The target is a bacterial HEPN domain-containing protein, and the sequence used here may be just one domain of it.

Target sequence: MQAEMLELAKYRIGKAKECLADAIDAFEENRLSNSINRSYYAMFHATRALLAPESFDSKKHSSILGYFNQHYIASKKIDACYYQMIANAFRVRNKTDYDDFYIVSKAEAQQQLDNAQAFVGFIDDFIADMRYYK

Starting design, a 92-residue minibinder: SRRLRRLFLRIRKLLEELLQKAKDKGDVPSQDLRRALIAAVDKALKTPTEKALADLIAALAANSNKATRDGGTYTFQANTPNEDYNIVFKLN

Predicted structure:
């Protein structure tokens, strides 16, 4: 059971890193809205990896972010800056997915990419430390 | 048409907000780009027809280094000396 939860968390971190690689490739090709989308999904999958030991999952993105906020941010287990990163990425990704007209700057896409790299790295390390907790 | 007029007004409002942000930063090339796009939208608003829409799309392409289309989605890659942009326009 513990091994199965670790396997799931490991798989989801792998998906997060895959999305991050895709975001980098899209950014370098100046496909900025694709880069923003992949940056968000990198953070989303890392969050789902964190939540695997909690046995929490949802089809709704807002439920995943809400659970993360309530159980890790409000409890001060994780700094609020990480919630701000994924919440902002969610809002920006919604812009690029659903608006009829928008302009995306390279600076905005770079910010999301930098945030995704920091977020995935932090969550990966946090899960590793959590594994050593009795 | 009424639907096209609403679309052009929405685009104009967004461009005005983005122009103000460029002014706040002192980013003159971005201001120039956004003013050119607003002028194209204002021209389209005079007679909001399908031809006006086509002319607006052509103006977006003229202000970009690369234009691609995927279904109803147009993507324009524009460069200024200060920043690169994707301008994205989705039609049903």
């Amino acid at each position: 059971m513990q091994a199965e939860m670790l396997e799931l968390a490991k798989y989801r971190i792998g998906k997060a890193k895959e999305c991050l690689a895709d975001a980098i490739d899209a950014f370098e090709e100046n496909r900025l809205s694709n880069s923003i989308n992949r940056s968000y999904y990198a953070m989303f999958h890392a969050t789902r990896a964190l939540l695997a030991p909690e046995s929490f999952d949802s089809k709704k993105h807002s439920s995943i972010l809400g659970y993360f906020n309530q159980h890790y941010i409000a409890s001060k287990k994780i700094d609020a800056c990480y919630y701000q990163m994924i919440a902002n990425a969610f809002r920006v990704r919604n812009k690029t997915d659903y608006d009829d007209f928008y302009i995306v700057s390279k600076a905005e896409a770079q910010q999301q990419l930098d945030n995704a790299q920091a977020f995935v790295g932090f969550i990966d390390d946090f899960i590793a430390d959590m594994r050593y907790y009795k | 048409s009424r639907r096209l007029r609403r679309l052009f007004l929405r685009i104009r409002k967004l461009l005005e907000e983005l122009l103000q942000k460029a002014k706040d930063k002192g980013d003159v090339p971005s201001q120039d780009l956004r003013r050119a796009l607003i002028a194209a939208v204002d021209k389209a608003l005079k007679t909001p027809t399908e031809k006006a829409l086509a002319d607006l799309i052509a103006a977006l392409a003229a202000n970009s280094n690369k234009a691609t289309r995927d279904g109803g989605t147009y993507t324009f890659q524009a460069n200024t000396p200060n920043e690169d942009y994707n301008i994205v326009f989705k039609l049903n």

The site centres on a target strand running from F101 to S105. It is flanked by T96 to D100 on one side and by K106 and A107 on the other, with N30 to S33 alongside. The binder's third strand pairs with the target strand through backbone hydrogen bonds, while its first helix lies against target F101 and I103.

All structures and binding changes described here are computational predictions, not experimental observations. Each mutant is made from the best design so far and compared with it, and substitutions always refer to the binder.

## Mutant 1

Does L15F+E83G+N86Y make the binder stickier to the target?

Prediction: No, less sticky. In the starting binder, L15 on the first helix rests on target F101. On the third strand, E83 hydrogen-bonds to target S105 and A107, and N86 to the backbone of target N30 and L32. The mutant cannot be placed reliably, so its contacts are unknown, though glycine and tyrosine seem unlikely to reproduce those bonds.

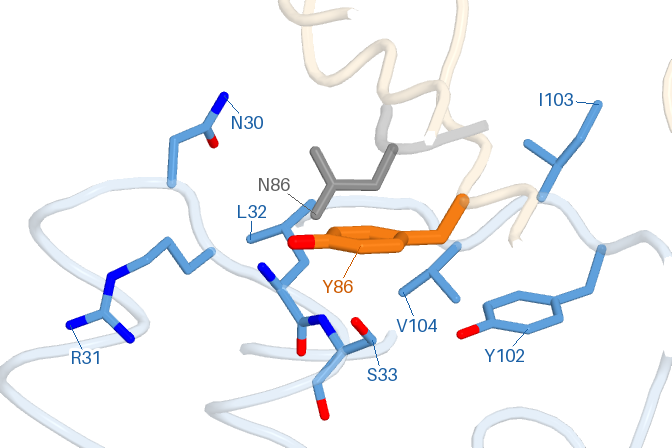
N86Y laid onto the earlier pose near target N30, L32 and V104, with the old side chain gray, the new one orange and target residues blue. The close-ups each come from a single predicted structure, whose polar contacts are dashed; the discussion ignores those that don't recur across predictions.

## Mutant 2

Does I11S+V88F undermine what the starting design already does well?

Prediction: Yes, it undermines it. Binder I11, on the first helix, touches target F101, while binder V88 lies against target Y102 and pairs with its backbone. The new binding geometry is uncertain. Serine may offer too little nonpolar surface, or phenylalanine may crowd the paired strands.

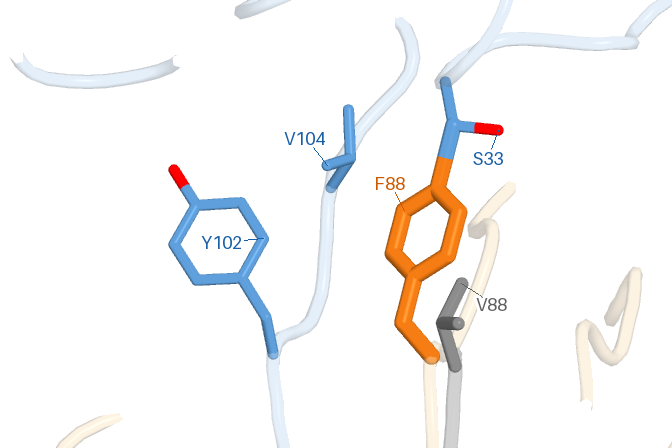
V88F with target S33, Y102 and V104.

## Mutant 3

Is N86I+K90Y favourable or unfavourable for binding?

Prediction: Strongly unfavourable. Binder K90, near the end of the third strand, hydrogen-bonds to the backbone of target T96 and D97 and pairs with D100. No dependable pose emerges, but isoleucine cannot make the side-chain hydrogen bonds of N86, and tyrosine is a poor mimic of lysine's flexible, charged tip. The strand may therefore lose polar anchors in both places.

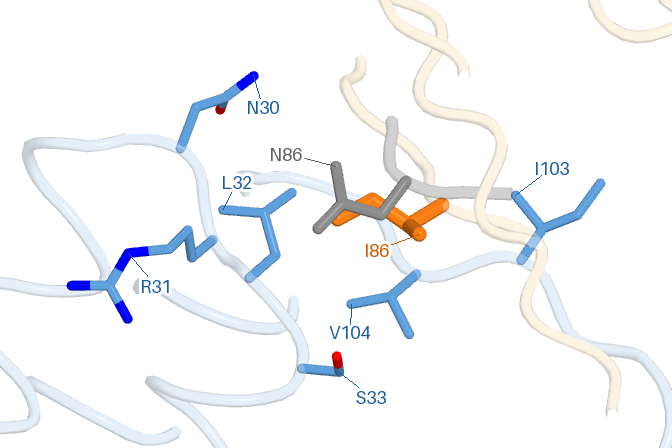
N86I overlaid on the earlier pose, beside target N30, L32 and V104.

## Mutant 4

Which bin does L18N+D84I belong in: stronger binder, weaker binder or no change?

Prediction: A much stronger binder. On the third strand, D84 forms a salt bridge with target K106. I84 gives that up but keeps the backbone bond and packing with K106, and also reaches target N30. On the first helix, L18N loses steady contact with target I103. Nearby, binder E83 trades its hydrogen bond to target S105 for packing on A107.

Isoleucine suits strands and can lie along the nonpolar stem of a lysine, which may outweigh an exposed salt bridge, although neither substitution is tested alone. Both are carried forward.

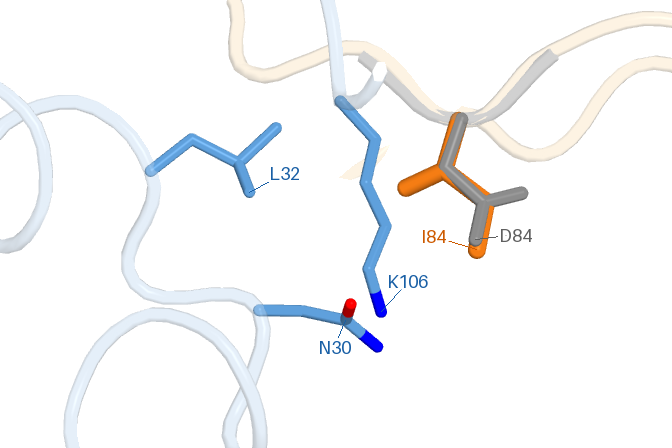
D84I with target N30, L32 and K106.

## Mutant 5

Does E83R+F89L+K90R make the best design so far stickier?

Prediction: No, far less sticky. All three lie on the binder's third strand, where E83 bonds to the backbone of target K106 and A107, F89 meets target F101, and K90 holds the backbone of target T96 and D97. With no reliable structure, the cause is open. Arginine at 83 may be repelled by target K106, and arginine at 90 may fit less well than lysine.

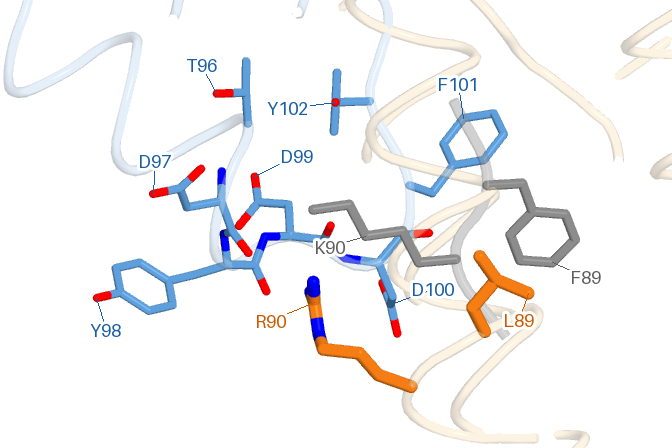
K90R+F89L superimposed on the earlier pose, with target T96, D97, D100 and F101.

## Mutant 6

Does L14M+N86Y undermine the best design so far?

Prediction: Yes, severely. Binder Y86 keeps the backbone pairing with target V104 and touches N30 and L32, but no longer hydrogen-bonds to those two. Binder Q77 also loses target N30. On the first helix, M14 stays on target F101 while exchanging Y102 for D99. The missing hydrogen bonds are a plausible cause, though L14M may contribute.

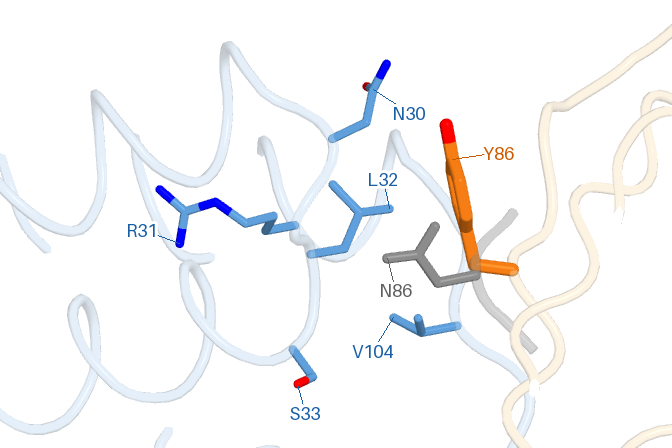
N86Y among target N30, L32, S33 and V104.

## Mutant 7

Is L14K+K43E+F89L favourable or unfavourable for binding?

Prediction: Favourable. Binder K14 and L89 both keep contact with target F101, although position 14 loses target Y102 and binder E83 stops packing on target A107. Position 43, on the second helix, has no steady target contact before or after.

These contacts do not explain the gain. One possibility is that lysine covers target F101 with its stem while bringing positive charge near the acidic D99 and D100. All three substitutions are kept.

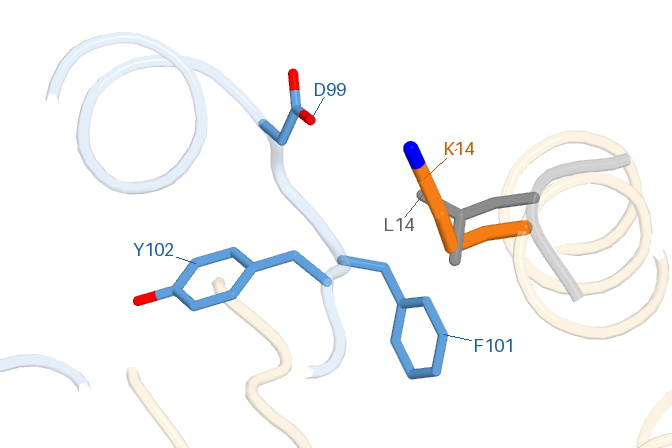
L14K with target D99, F101 and Y102.

## Mutant 8

Does I84E+I87E give a stronger binder, a weaker binder or no change?

Prediction: A much weaker binder. Binder E84 restores a salt bridge to target K106 but loses the backbone bond to it and the contact with N30. Binder I87 touches both F101 and I103 of the target, whereas E87 reaches only I103. Binder Q77 and N86 also lose their links to target N30. A charge against this hydrophobic patch and looser strand pairing probably cost more than the salt bridge returns.

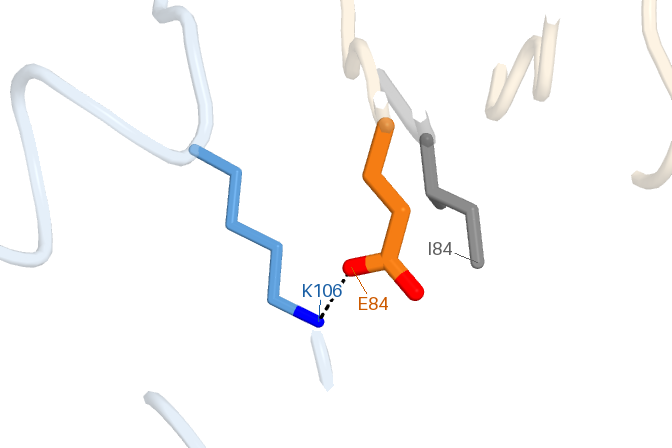
I84E beside target K106, with the old binder laid onto the new pose.

## Mutant 9

Does I11V+E83I+N86M make the binder stickier?

Prediction: No, much less sticky. Binder V11 still meets target F101. I83 touches target S105 and A107 but drops the hydrogen bond to A107. M86 lies against target L32, S33 and V104 without the bonds to N30 and L32, and binder I84 slips off target N30. Nonpolar contact seems a poor replacement for hydrogen bonds to the target's backbone here.

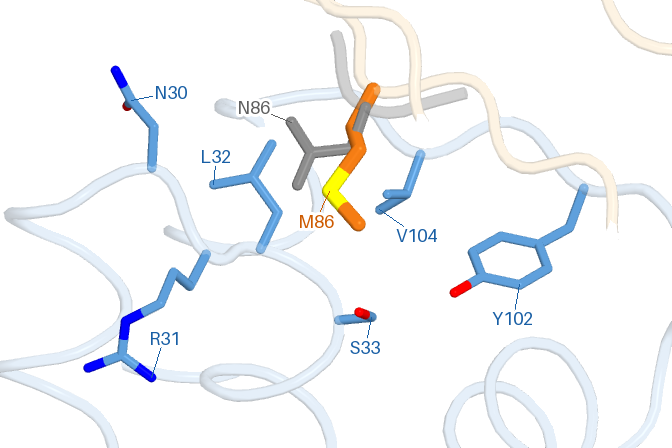
N86M with target N30, L32, S33 and V104.

## Mutant 10

Does L15M+Y85R undermine what the best design so far does well?

Prediction: Yes, badly. Binder M15 adds target I103 to its F101 contact, and R85 on the third strand touches target I103 and S105 just as Y85 does. However, binder R34 loses target I103, and binder E83 loses its bond to target A107. An aromatic ring may cover I103 better than a flexible, charged chain, but the two substitutions cannot be separated.

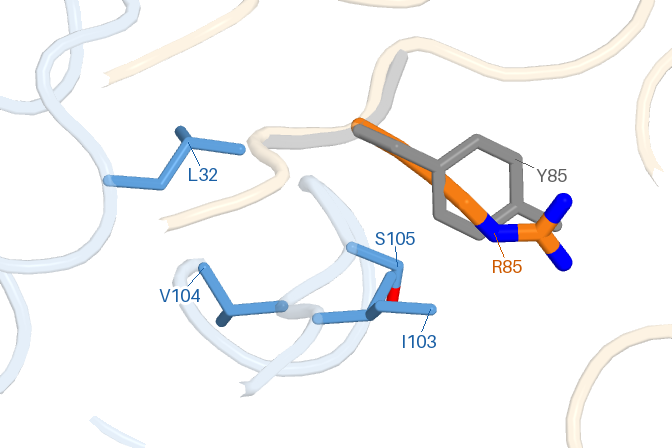
Y85R with target L32, I103, V104 and S105.

## Mutant 11

Is R10A+I84K favourable or unfavourable for binding?

Prediction: Very unfavourable. R10A removes the first helix's salt bridge to target D100. Binder K84 keeps the backbone bond to target K106, but loses N30 and sets its positive charge close to that of K106. Lost attraction and added repulsion probably both count, despite a regained hydrogen bond from binder E83 to target S105.

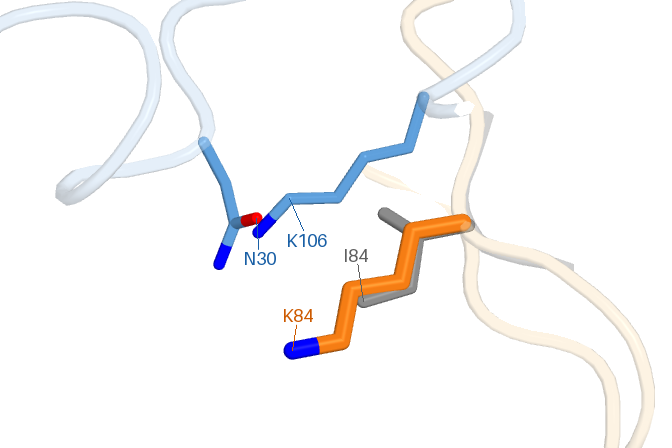
I84K with target N30 and K106.

## Mutant 12

Where does I11M+N86D fall: stronger binder, weaker binder or no change?

Prediction: A weaker binder. Binder M11 stays on target F101. D86 retains the hydrogen bond to target L32 but not to N30, probably because aspartate lacks asparagine's hydrogen-bond donor. Binder Q77 now bonds to the backbone of target N30, but both it and I84 stop packing there, and binder R34 leaves target I103.

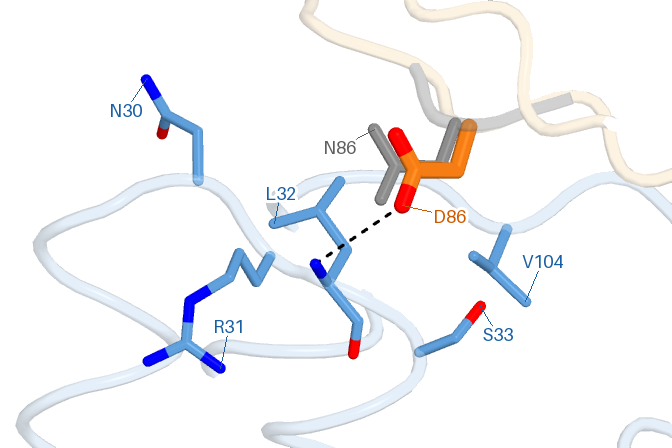
N86D near target N30, L32 and V104.

## Mutant 13

Does E83Y+L89N+K90N make the binder stickier to the target?

Prediction: No, far less sticky. The mutant has no trustworthy pose, so only the old contacts offer clues. Binder N89 would put a polar group where leucine meets target F101, N90 may be too short to reach target T96 and D97, and Y83 may forfeit the bond to target A107.

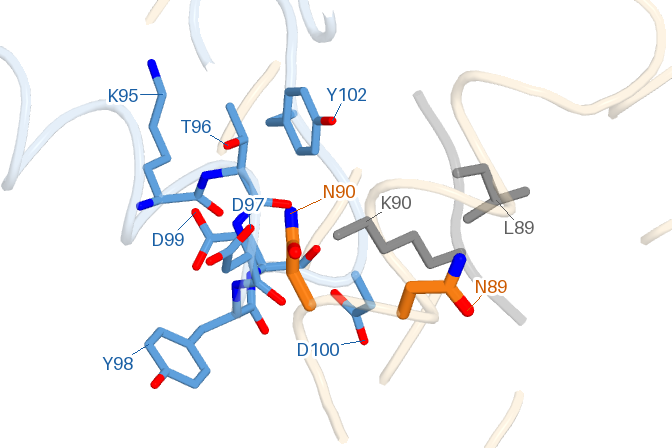
K90N+L89N placed on the earlier pose, with target T96, D97, D100 and Y102.

## Mutant 14

Does E83Y+L89M+K90R undermine the best design so far?

Prediction: Yes, greatly. Again the new contacts cannot be assigned. Keeping binder position 89 nonpolar and position 90 positive is not enough in this combination. The backbone of target T96 and D97 may prefer lysine's compact tip, or losing binder E83 may be costly in itself, since both mutants carrying K90R also replace it.

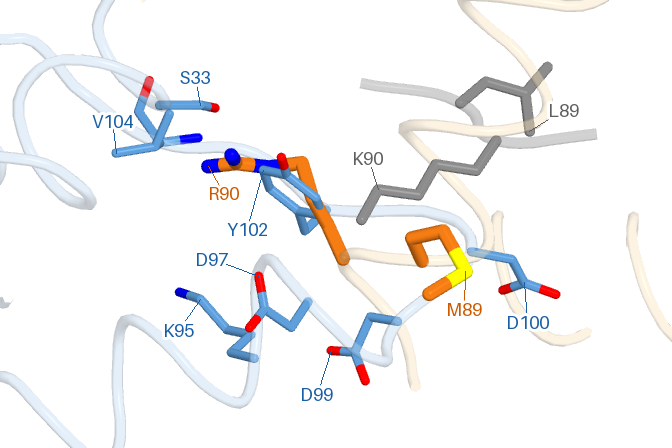
K90R+L89M laid onto the earlier pose, with target D97, D99, D100 and Y102.

## Mutant 15

Is L60M+N86T favourable or unfavourable for binding?

Prediction: Unfavourable. On the binder's third helix, M60 reaches target F101, which L60 does not steadily touch, and binder E83 gains packing on target A107. T86, however, loses the hydrogen bonds to target N30 and L32, and binder Q77 and I84 both leave N30. Threonine is polar but perhaps too short to stand in for asparagine.

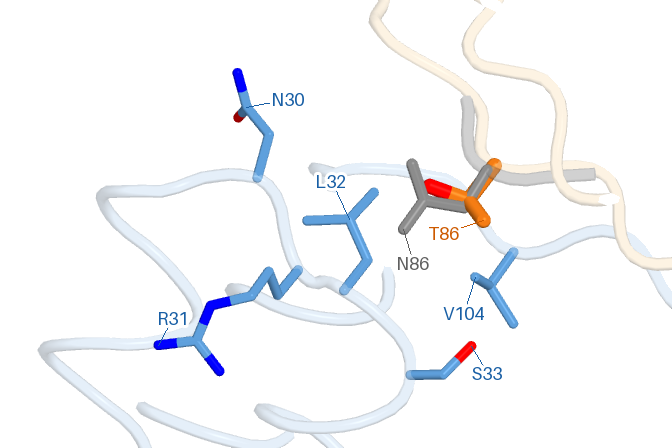
N86T beside target N30, L32 and V104.

## Mutant 16

Which bin fits I11F+N86M: stronger binder, weaker binder or no change?

Prediction: A weaker binder. Binder F11 maintains the contact with target F101. M86 touches target L32 and S33 and still pairs with V104, but lacks the hydrogen bonds to N30 and L32. As in the other mutants at this position, loss of the asparagine amide is a likely cause.

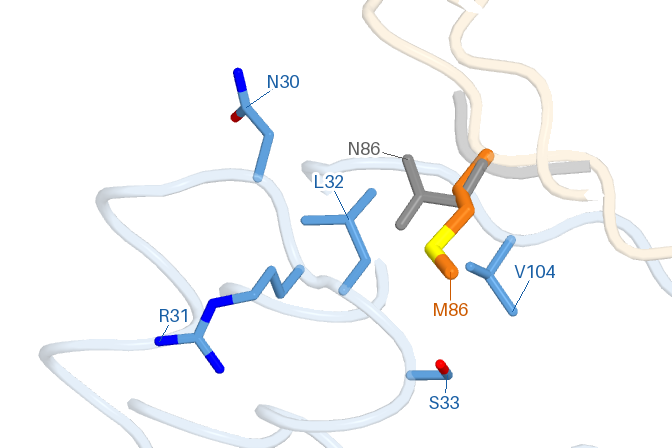
N86M alongside target N30, L32, S33 and V104.

## Mutant 17

Does I11M+R34F make the binder stickier?

Prediction: Yes, stickier. Binder M11 keeps target F101, F34 on the second helix takes over arginine's contact with target I103, and binder L15 now reaches I103 too. Replacing a charged side chain with an aromatic one plausibly gives this hydrophobic patch better cover, though the share due to each substitution is unknown. Both are carried forward.

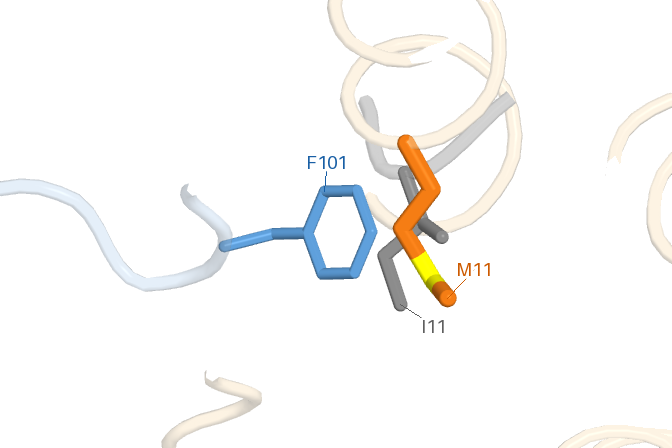
I11M with target F101.

## What this target wants

The best design overall is mutant 17, which carries I11M+L14K+L18N+R34F+K43E+D84I+F89L and is predicted to bind far better than the start.

Final sequence: SRRLRRLFLRMRKKLEENLQKAKDKGDVPSQDLFRALIAAVDEALKTPTEKALADLIAALAANSNKATRDGGTYTFQANTPNEIYNIVLKLN

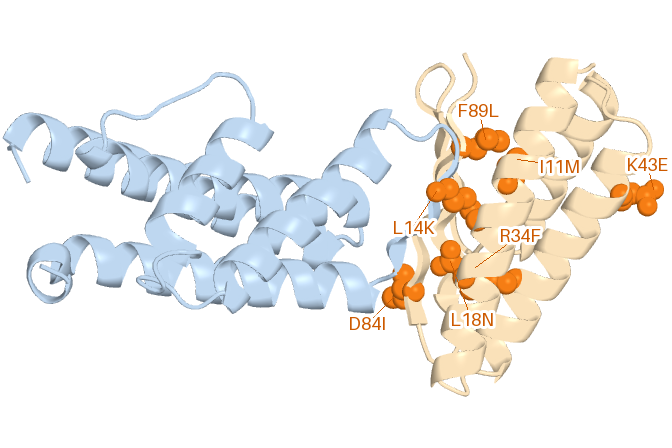
The whole final complex, with the target pale blue, the binder pale orange and side chains that differ from the start as orange spheres.

The predictions favour a binder strand whose positions 84, 86, 88 and 90 pair with the backbone of target K106, V104, Y102 and D100. Binder E83, N86 and K90 add side-chain hydrogen bonds to the target's backbone. Every mutant replacing any of these three fares worse, though always alongside other substitutions.

They also favour nonpolar cover for the target's F101, Y102 and I103, supplied by binder M11, L15, F34, Y85, I87, V88 and L89, with binder I84 lying against target N30 and K106. Positive side chains suit the acidic loop, where binder R10 and K14 form salt bridges with target D100 and D99 in the final model.

The computed results argue against a charge at binder position 84, 85 or 87, a small polar residue at 11 or 89, and trading the strand's hydrogen-bonding side chains for extra bulk.